Substitutions in an antibody Fv against a YgiT-type zinc finger protein

The target is a YgiT-type zinc finger protein from Glaciimonas, or possibly one domain of it. The site combines strands with loops rich in lysine and arginine.

Target sequence: MSCDACNGIQQRNRKGQGHAKLTPIGEPVKVRNMGQPAVIMTHYVCEDCGTKWQHEDDKRDAYAGWSIEI

Starting Fv, with heavy and light chains each numbered sequentially: VH: EVQLVESGGGLVQPGGSLRLSCAASGFTLSNADIHWVRQAPGKGLEWVARIWVIKGDTRYADSVKGRFTISADTSKNTAYLQMNSLRAEDTAVYYCAKYDFDDWEERIDVWGQGTLVTVSS VL: DIQMTQSPSSLSASVGDRVTITCRASQDISSYLINYLAWYQQKPGKAPKLLIYWADNLQSGVPSRFSGSGSGTDFTLTISSLQPEDFATYYCQQDDELPYTFGQGTKVEIK

Co-folded model of the target and the binder:
Amino acid sequence: MSCDACNGIQQRNRKGQGHAKLTPIGEPVKVRNMGQPAVIMTHYVCEDCGTKWQHEDDKRDAYAGWSIEI
Amino acid sequence: EVQLVESGGGLVQPGGSLRLSCAASGFTLSNADIHWVRQAPGKGLEWVARIWVIKGDTRYADSVKGRFTISADTSKNTAYLQMNSLRAEDTAVYYCAKYDFDDWEERIDVWGQGTLVTVSS
Amino acid sequence: DIQMTQSPSSLSASVGDRVTITCRASQDISSYLINYLAWYQQKPGKAPKLLIYWADNLQSGVPSRFSGSGSGTDFTLTISSLQPEDFATYYCQQDDELPYTFGQGTKVEIK
Repeated sequence: MSCDACNGIQQRNRKGQGHAKLTPIGEPVKVRNMGQPAVIMTHYVCEDCGTKWQHEDDKRDAYAGWSIEI
Repeated sequence: EVQLVESGGGLVQPGGSLRLSCAASGFTLSNADIHWVRQAPGKGLEWVARIWVIKGDTRYADSVKGRFTISADTSKNTAYLQMNSLRAEDTAVYYCAKYDFDDWEERIDVWGQGTLVTVSS
Repeated sequence: DIQMTQSPSSLSASVGDRVTITCRASQDISSYLINYLAWYQQKPGKAPKLLIYWADNLQSGVPSRFSGSGSGTDFTLTISSLQPEDFATYYCQQDDELPYTFGQGTKVEIK
């Protein structure tokens, strides 16, 4: 069951904000498709509800940003 | 060595047309965005247009939209700015600039020397 | 459009001085760990030259006396010990979203 803070995250919005209880899992990962700029991926877990999040940093994609991972 | 060389500036009457060229060397044009940025005499920098070469996606400042067309010819490794219906307020030095995203670092890393466009009766 | 405001518009300084220039964006120009702000130096009759990108990354070939800091909306360029070749106009620029926009410039003059 996700917490209120996680339910408040605006998903698939490049400028969507996370919240203070998201803890990063590992280092940012650079993902590159041929002929395009790299996308920076970061993974998080909510320390309150355990929801796993990823953040895609891609200024050329308005629908990047936060999404739930499993 | 990465370089951009502008050409095609000059004196033109209001309502006239001019085509600027931006010849690239030391990199492949499709690996970057090409921007045009202008600077009126004694003034600051104003972004004009961008082409995302690999996608063919073009964007324009509102002040030039409908009058200017940015394009690229990858076979000549050259970008262009076609300027139509020129006005006195278009008078500026026009720079082309490379917005690099080779690898993952994104920034305008190389500018041309600039070419002066003067629109005057 | 994102408005970029620099302060001061001009300053006078001597060789060896520490110089600080500020830049404020009208909205947040950052995401995750990236601040989409660049600093340029421009001398009369020359093209701008990139100094700093992503707010605090020094461009290759730029002397280490130049540094950048800040995040979100407030950014700073610092020259730790001004040299004779540093008298120029400095511009901040956001590349978060088009149209990319520049600050009005800060002219650094010899005292």

The target's loops present R14, K15, R32, K59 and R60, while its strands contribute I40, T42, H55, D57 and W66. Every structure here, like every gain, loss or tie, is a computational estimate rather than a measurement. Each round alters the current lead, initially the starting Fv.

Round 1 makes light D96E/Y100N in CDR-L3. Light D96 forms salt bridges with target R14 and K15, and light Y100 hydrogen-bonds to target K59. With both substitutions in place, predicted binding is about the same, and the lead stays. Glutamate keeps the charge and the salt bridges. Asparagine loses the K59 bond, and light D28 and S30 lose their backbone bonds to target K15, apparently at little net cost.

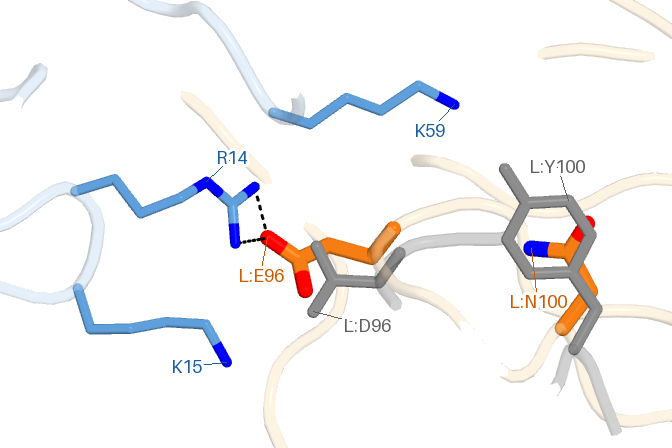
Light D96E/Y100N near target R14, K15 and K59, with old side chains gray, new ones orange and target residues blue. Dashes in these pictures mark polar contacts in a single prediction; only those that persist from model to model count as bonds in the text.

Round 2 combines heavy E105T with light L33G/Q59E. Light L33 grazes target P28, and the other two have no steady contact. Applied to this binder, the set is predicted to be highly detrimental and is dropped. No reliable pose emerges, so contacts cannot explain the loss. One possibility is that glycine loosens CDR-L1.

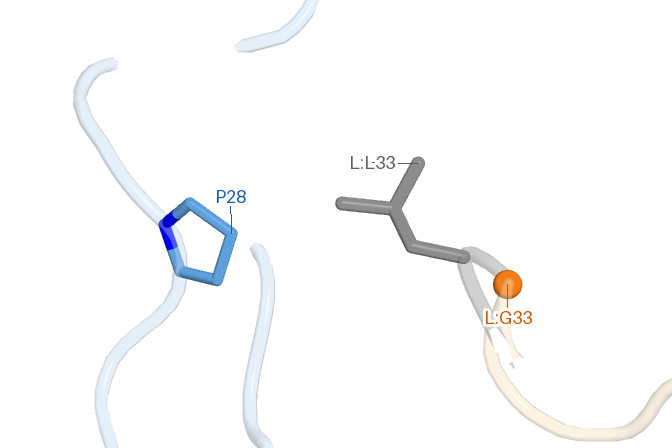
Light L33G beside target P28, overlaid on the earlier design's pose.

Round 3 makes heavy F101D and light Y36D/D96Q. Heavy F101, in CDR-H3, lies against target Q36, P37 and R60. Light Y36 hydrogen-bonds to target D57 and rests on K59, while light D96 pairs with target R14 and K15. Modelled binding drops sharply, and the lead stands. The variant cannot be placed with confidence. Removing two aromatic rings and a paired charge could each contribute.

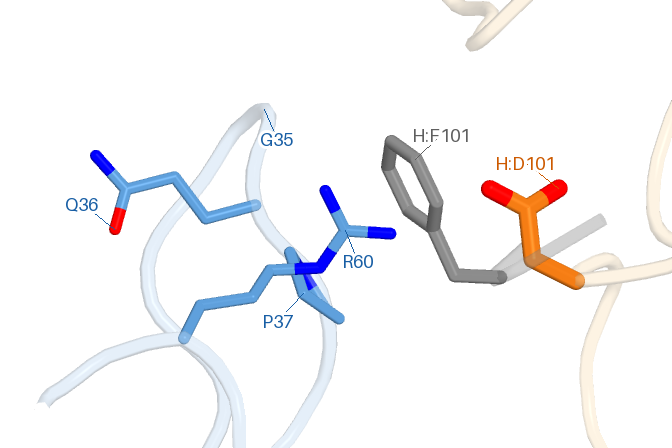
Heavy F101D near target G35, Q36, P37 and R60, overlaid on the earlier design's pose.

Round 4 tries heavy R50K/F101M and light Y36E. Heavy R50 sits near the like charge of target R60, heavy F101 covers target Q36 and P37, and light Y36 meets target D57 and K59. The variant's computed affinity appears far lower than the current lead's, and it is discarded. Its pose is uncertain. Flexible methionine may substitute poorly for a flat ring, and glutamate may repel target D57.

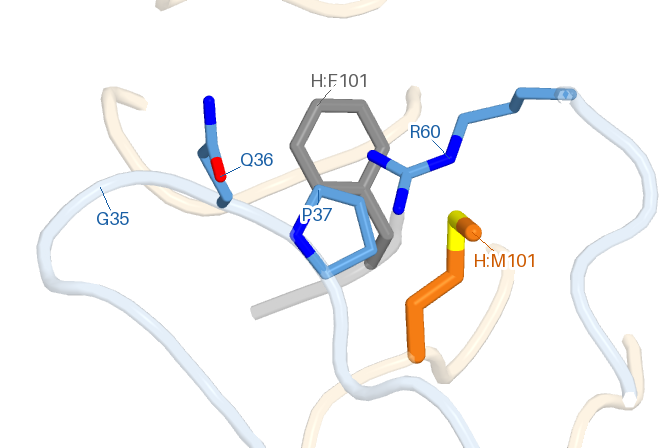
Heavy F101M with target G35, Q36, P37 and R60.

Round 5 pairs heavy D103T with light S30T. The old residues make backbone hydrogen bonds to target R32 and K15, respectively. If the binder takes on both, its predicted engagement is preserved, and the lead is unchanged. Light T30 keeps its bond, whereas heavy T103 only brushes target R32 and A38. Light Y32 gains a hydrogen bond to target Y44 as heavy W104 leaves target I40, so gains and losses may cancel.

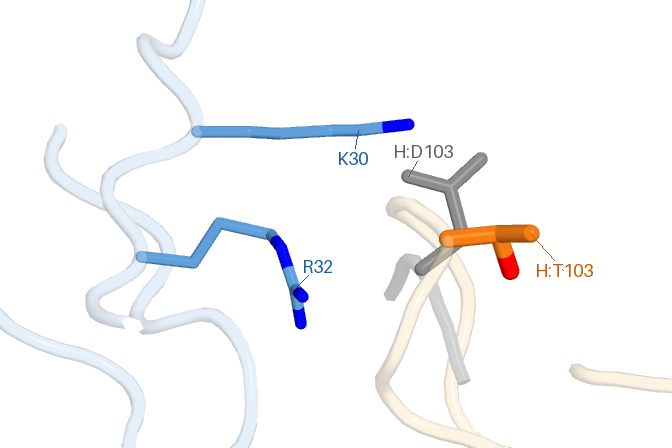
Heavy D103T with target K30 and R32.

Round 6 makes heavy W52F/Y99D and light Y36W. Heavy W52 lies against target R60, heavy Y99 packs against and hydrogen-bonds to target K59, and light Y36 touches target D57 and K59. Introducing these brings a large predicted decline in binding, so none is kept. No dependable pose is found. Both tyrosines may help to seat K59, a role that a small acid and a bulkier ring might fill poorly.

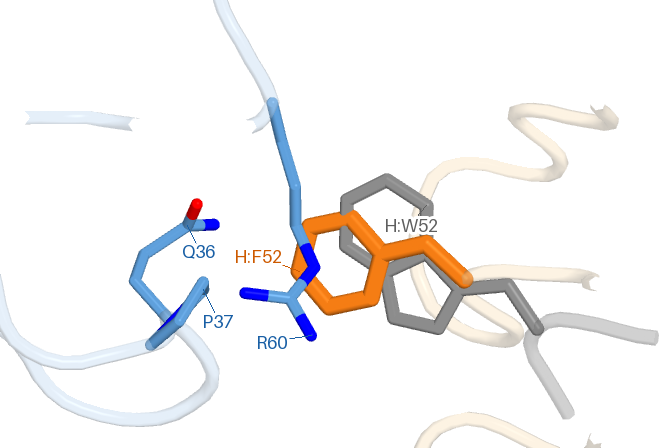
Heavy W52F with target Q36, P37 and R60.

Round 7 combines heavy D33R with light S31Y/Y36N. Heavy D33, in CDR-H1, forms a salt bridge with target R60, and both light residues hydrogen-bond to target D57. With these in place, predicted binding is much weaker, and the lead remains. Without a trustworthy pose the cause is open, but arginine would face another arginine, and tyrosine may crowd the space that serine occupied.

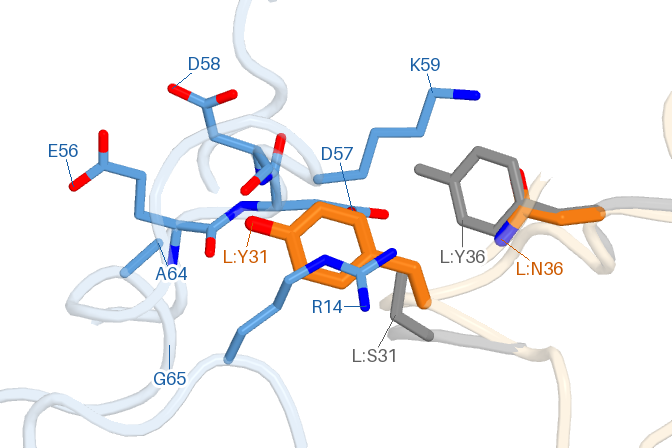
Light S31Y/Y36N among target R14, E56, D57, D58, K59, A64 and G65, overlaid on the earlier design's pose.

Round 8 makes heavy D33E/D102Q. Heavy D33 pairs with target R60, and heavy D102, in CDR-H3, only skims target R32. The pair is predicted to be beneficial and becomes the current lead. Glutamate retains the salt bridge, and glutamine gains a backbone hydrogen bond to R32. Heavy W52 now also packs against target P37, and light L33 settles on target P28. The longer side chains may allow a better fit, though their effects cannot be separated.

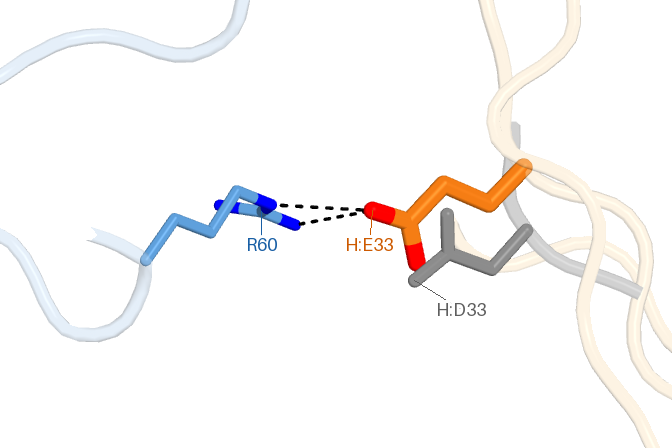
Heavy D33E with target R60.

Round 9 tries light Y36L/D96F/Y100G. Both tyrosines contact target K59, and light D96 pairs with target R14 and K15. Binding falls steeply in the model, and the round 8 lead stays. The variant has no credible pose. Plausibly, nonpolar replacements leave this positively charged patch short of polar partners.

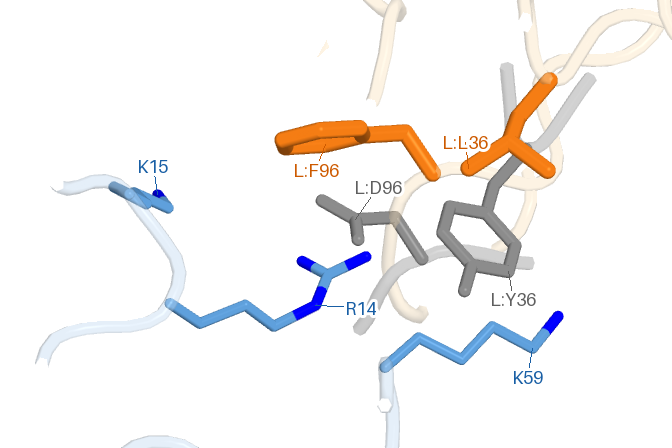
Light D96F and Y36L with target R14, K15 and K59.

Round 10 makes light L33I alone, where leucine packs against target P28. The variant's predicted affinity seems about the same as the current lead's, and it is not adopted. Isoleucine keeps the contact, suggesting that either hydrophobic shape suits the proline ring.

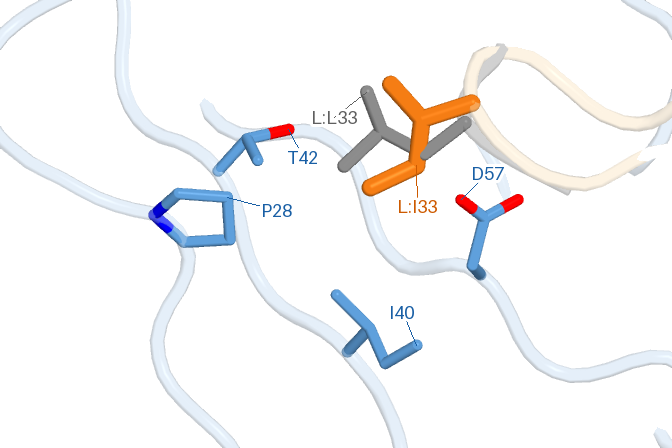
Light L33I with target P28, I40, T42 and D57.

Round 11 makes light Q59E, at a CDR-L2 position with no steady target contact. If the binder takes this on, its modelled engagement is preserved, and the lead holds. Glutamate also stays clear of the target, although light Y32 gains a hydrogen bond to target Y44. This suggests that the loss in round 2 owes more to heavy E105T, light L33G or the combination.

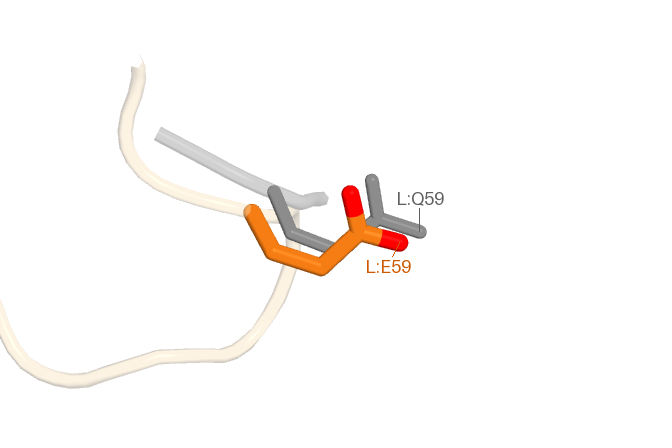
Light Q59E, with no target residue close enough to draw.

Round 12 makes heavy K55N in CDR-H2, where lysine lies against target Q36. Introducing asparagine gives no real shift in predicted binding, and lysine stays. The Q36 contact disappears, as does a salt bridge from heavy E106 to target K59. Neither seems essential here.

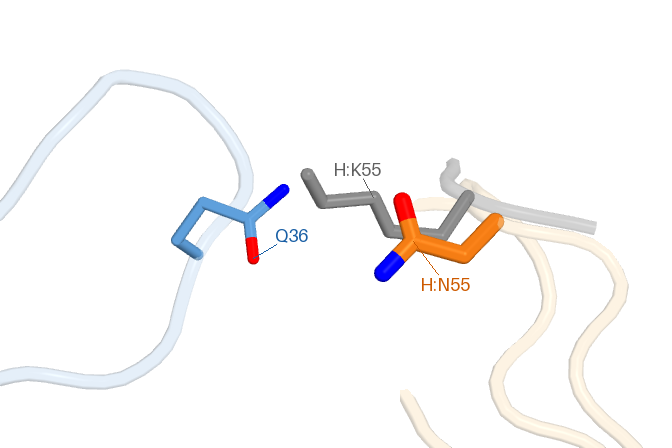
Heavy K55N with target Q36.

Round 13 combines heavy K55D with light Y32P/L33I. In the current lead, heavy K55 touches target Q36, light Y32 packs against target H55 and W66, and light L33 against target P28. With all three in place, predicted binding is stronger, and this becomes the lead. Heavy D55 has no steady contact. Proline keeps the packing on H55 and W66, while isoleucine reaches target T42 as well as P28. Proline may stiffen CDR-L1 in a shape that fits the strands. Since L33I alone is neutral, any benefit from it probably depends on the accompanying changes.

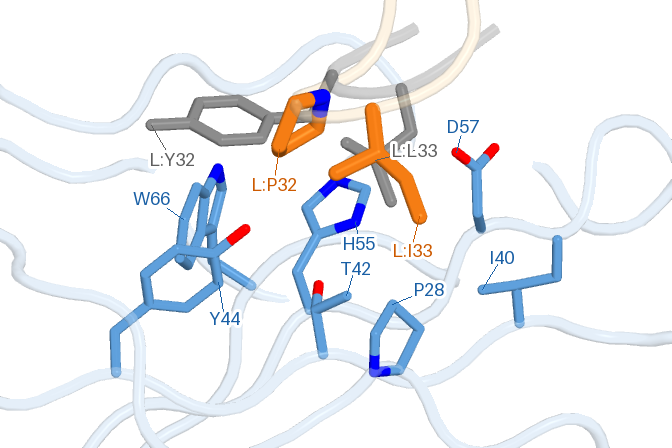
Light Y32P/L33I with target P28, I40, T42, Y44, H55, D57 and W66.

Round 14 makes light S30Q, where serine now only grazes target K15. Modelled binding drops, and serine is retained. Glutamine gains a backbone hydrogen bond to K15, and light Y36 and D96 add packing on target D57 and K15, respectively, but light P32 loses target W66. Threonine is tolerated in round 5, so the longer glutamine may shift the loop, giving up packing worth more than the new contacts.

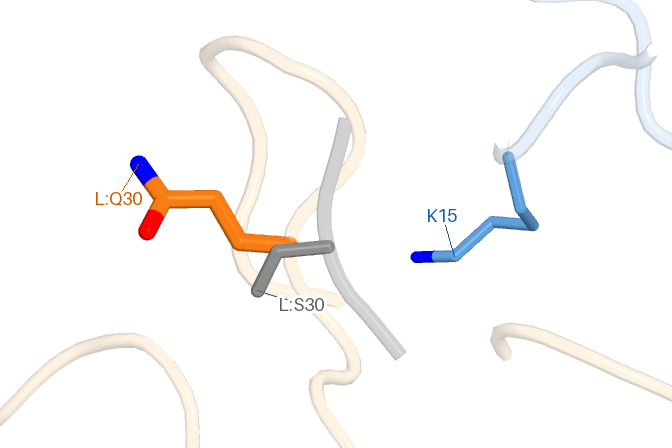
Light S30Q with target K15.

Round 15 makes heavy D55K, restoring lysine where aspartate has no steady contact. The reversal is predicted to be beneficial and is kept. Lysine only brushes target Q36, but heavy D103 regains its backbone bond to target R32. Because asparagine is about as good as lysine in round 12, the gain may come from removing an acid, with an indirect effect on CDR-H3. It also suggests that the light chain pair drives the improvement in round 13.

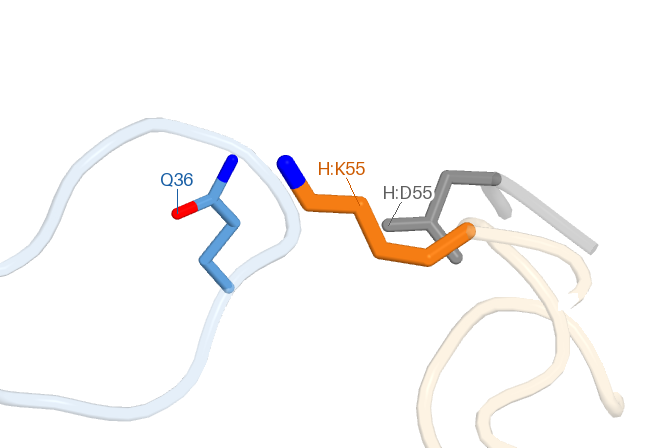
Heavy D55K with target Q36.

The best design overall carries heavy D33E/D102Q and light Y32P/L33I. It is predicted to bind far better than the starting Fv, with moderate confidence in the modelled interface.

Final sequence: VH: EVQLVESGGGLVQPGGSLRLSCAASGFTLSNAEIHWVRQAPGKGLEWVARIWVIKGDTRYADSVKGRFTISADTSKNTAYLQMNSLRAEDTAVYYCAKYDFQDWEERIDVWGQGTLVTVSS VL: DIQMTQSPSSLSASVGDRVTITCRASQDISSPIINYLAWYQQKPGKAPKLLIYWADNLQSGVPSRFSGSGSGTDFTLTISSLQPEDFATYYCQQDDELPYTFGQGTKVEIK

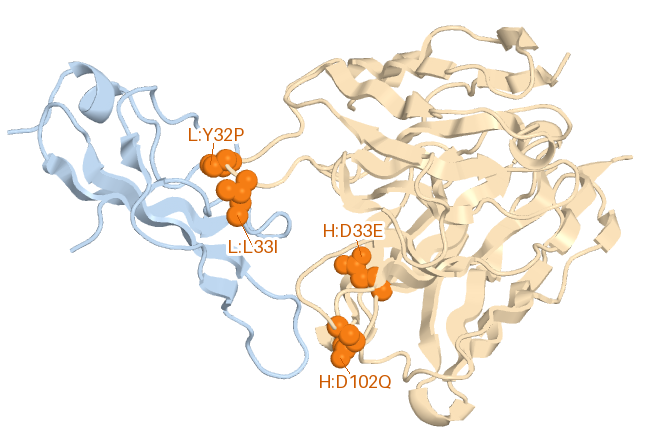
The final complex, with the target pale blue, the binder pale orange and side chains that differ from the start as orange spheres.

The predictions favor acids facing the target's basic loops: heavy E33 at R60, heavy E106 at K59 and R60, light D95 at K59, and an aspartate or glutamate at light 96 for R14 and K15. Heavy Y99 and light Y36 supply rings and hydrogen bonds around target K59 and D57, helped at D57 by the small, polar light S31. Heavy W52 and F101 cover target P37, heavy W104 covers target K30 and I40, and heavy Q102 and D103 hold target R32 through backbone bonds. In CDR-L1, the predictions favor compact, nonpolar residues, with light P32 against target H55 and W66 and light I33 against target P28 and T42.

They disfavor glutamine at light 30 and aspartate at heavy 55. They also caution against a positive charge at heavy 33, glycine at light 33, and replacing heavy Y99, heavy F101 or light Y36. Every variant lacking light Y36 is predicted to bind far worse, but each of these cautions rests on combined substitutions, so no single position can take the blame.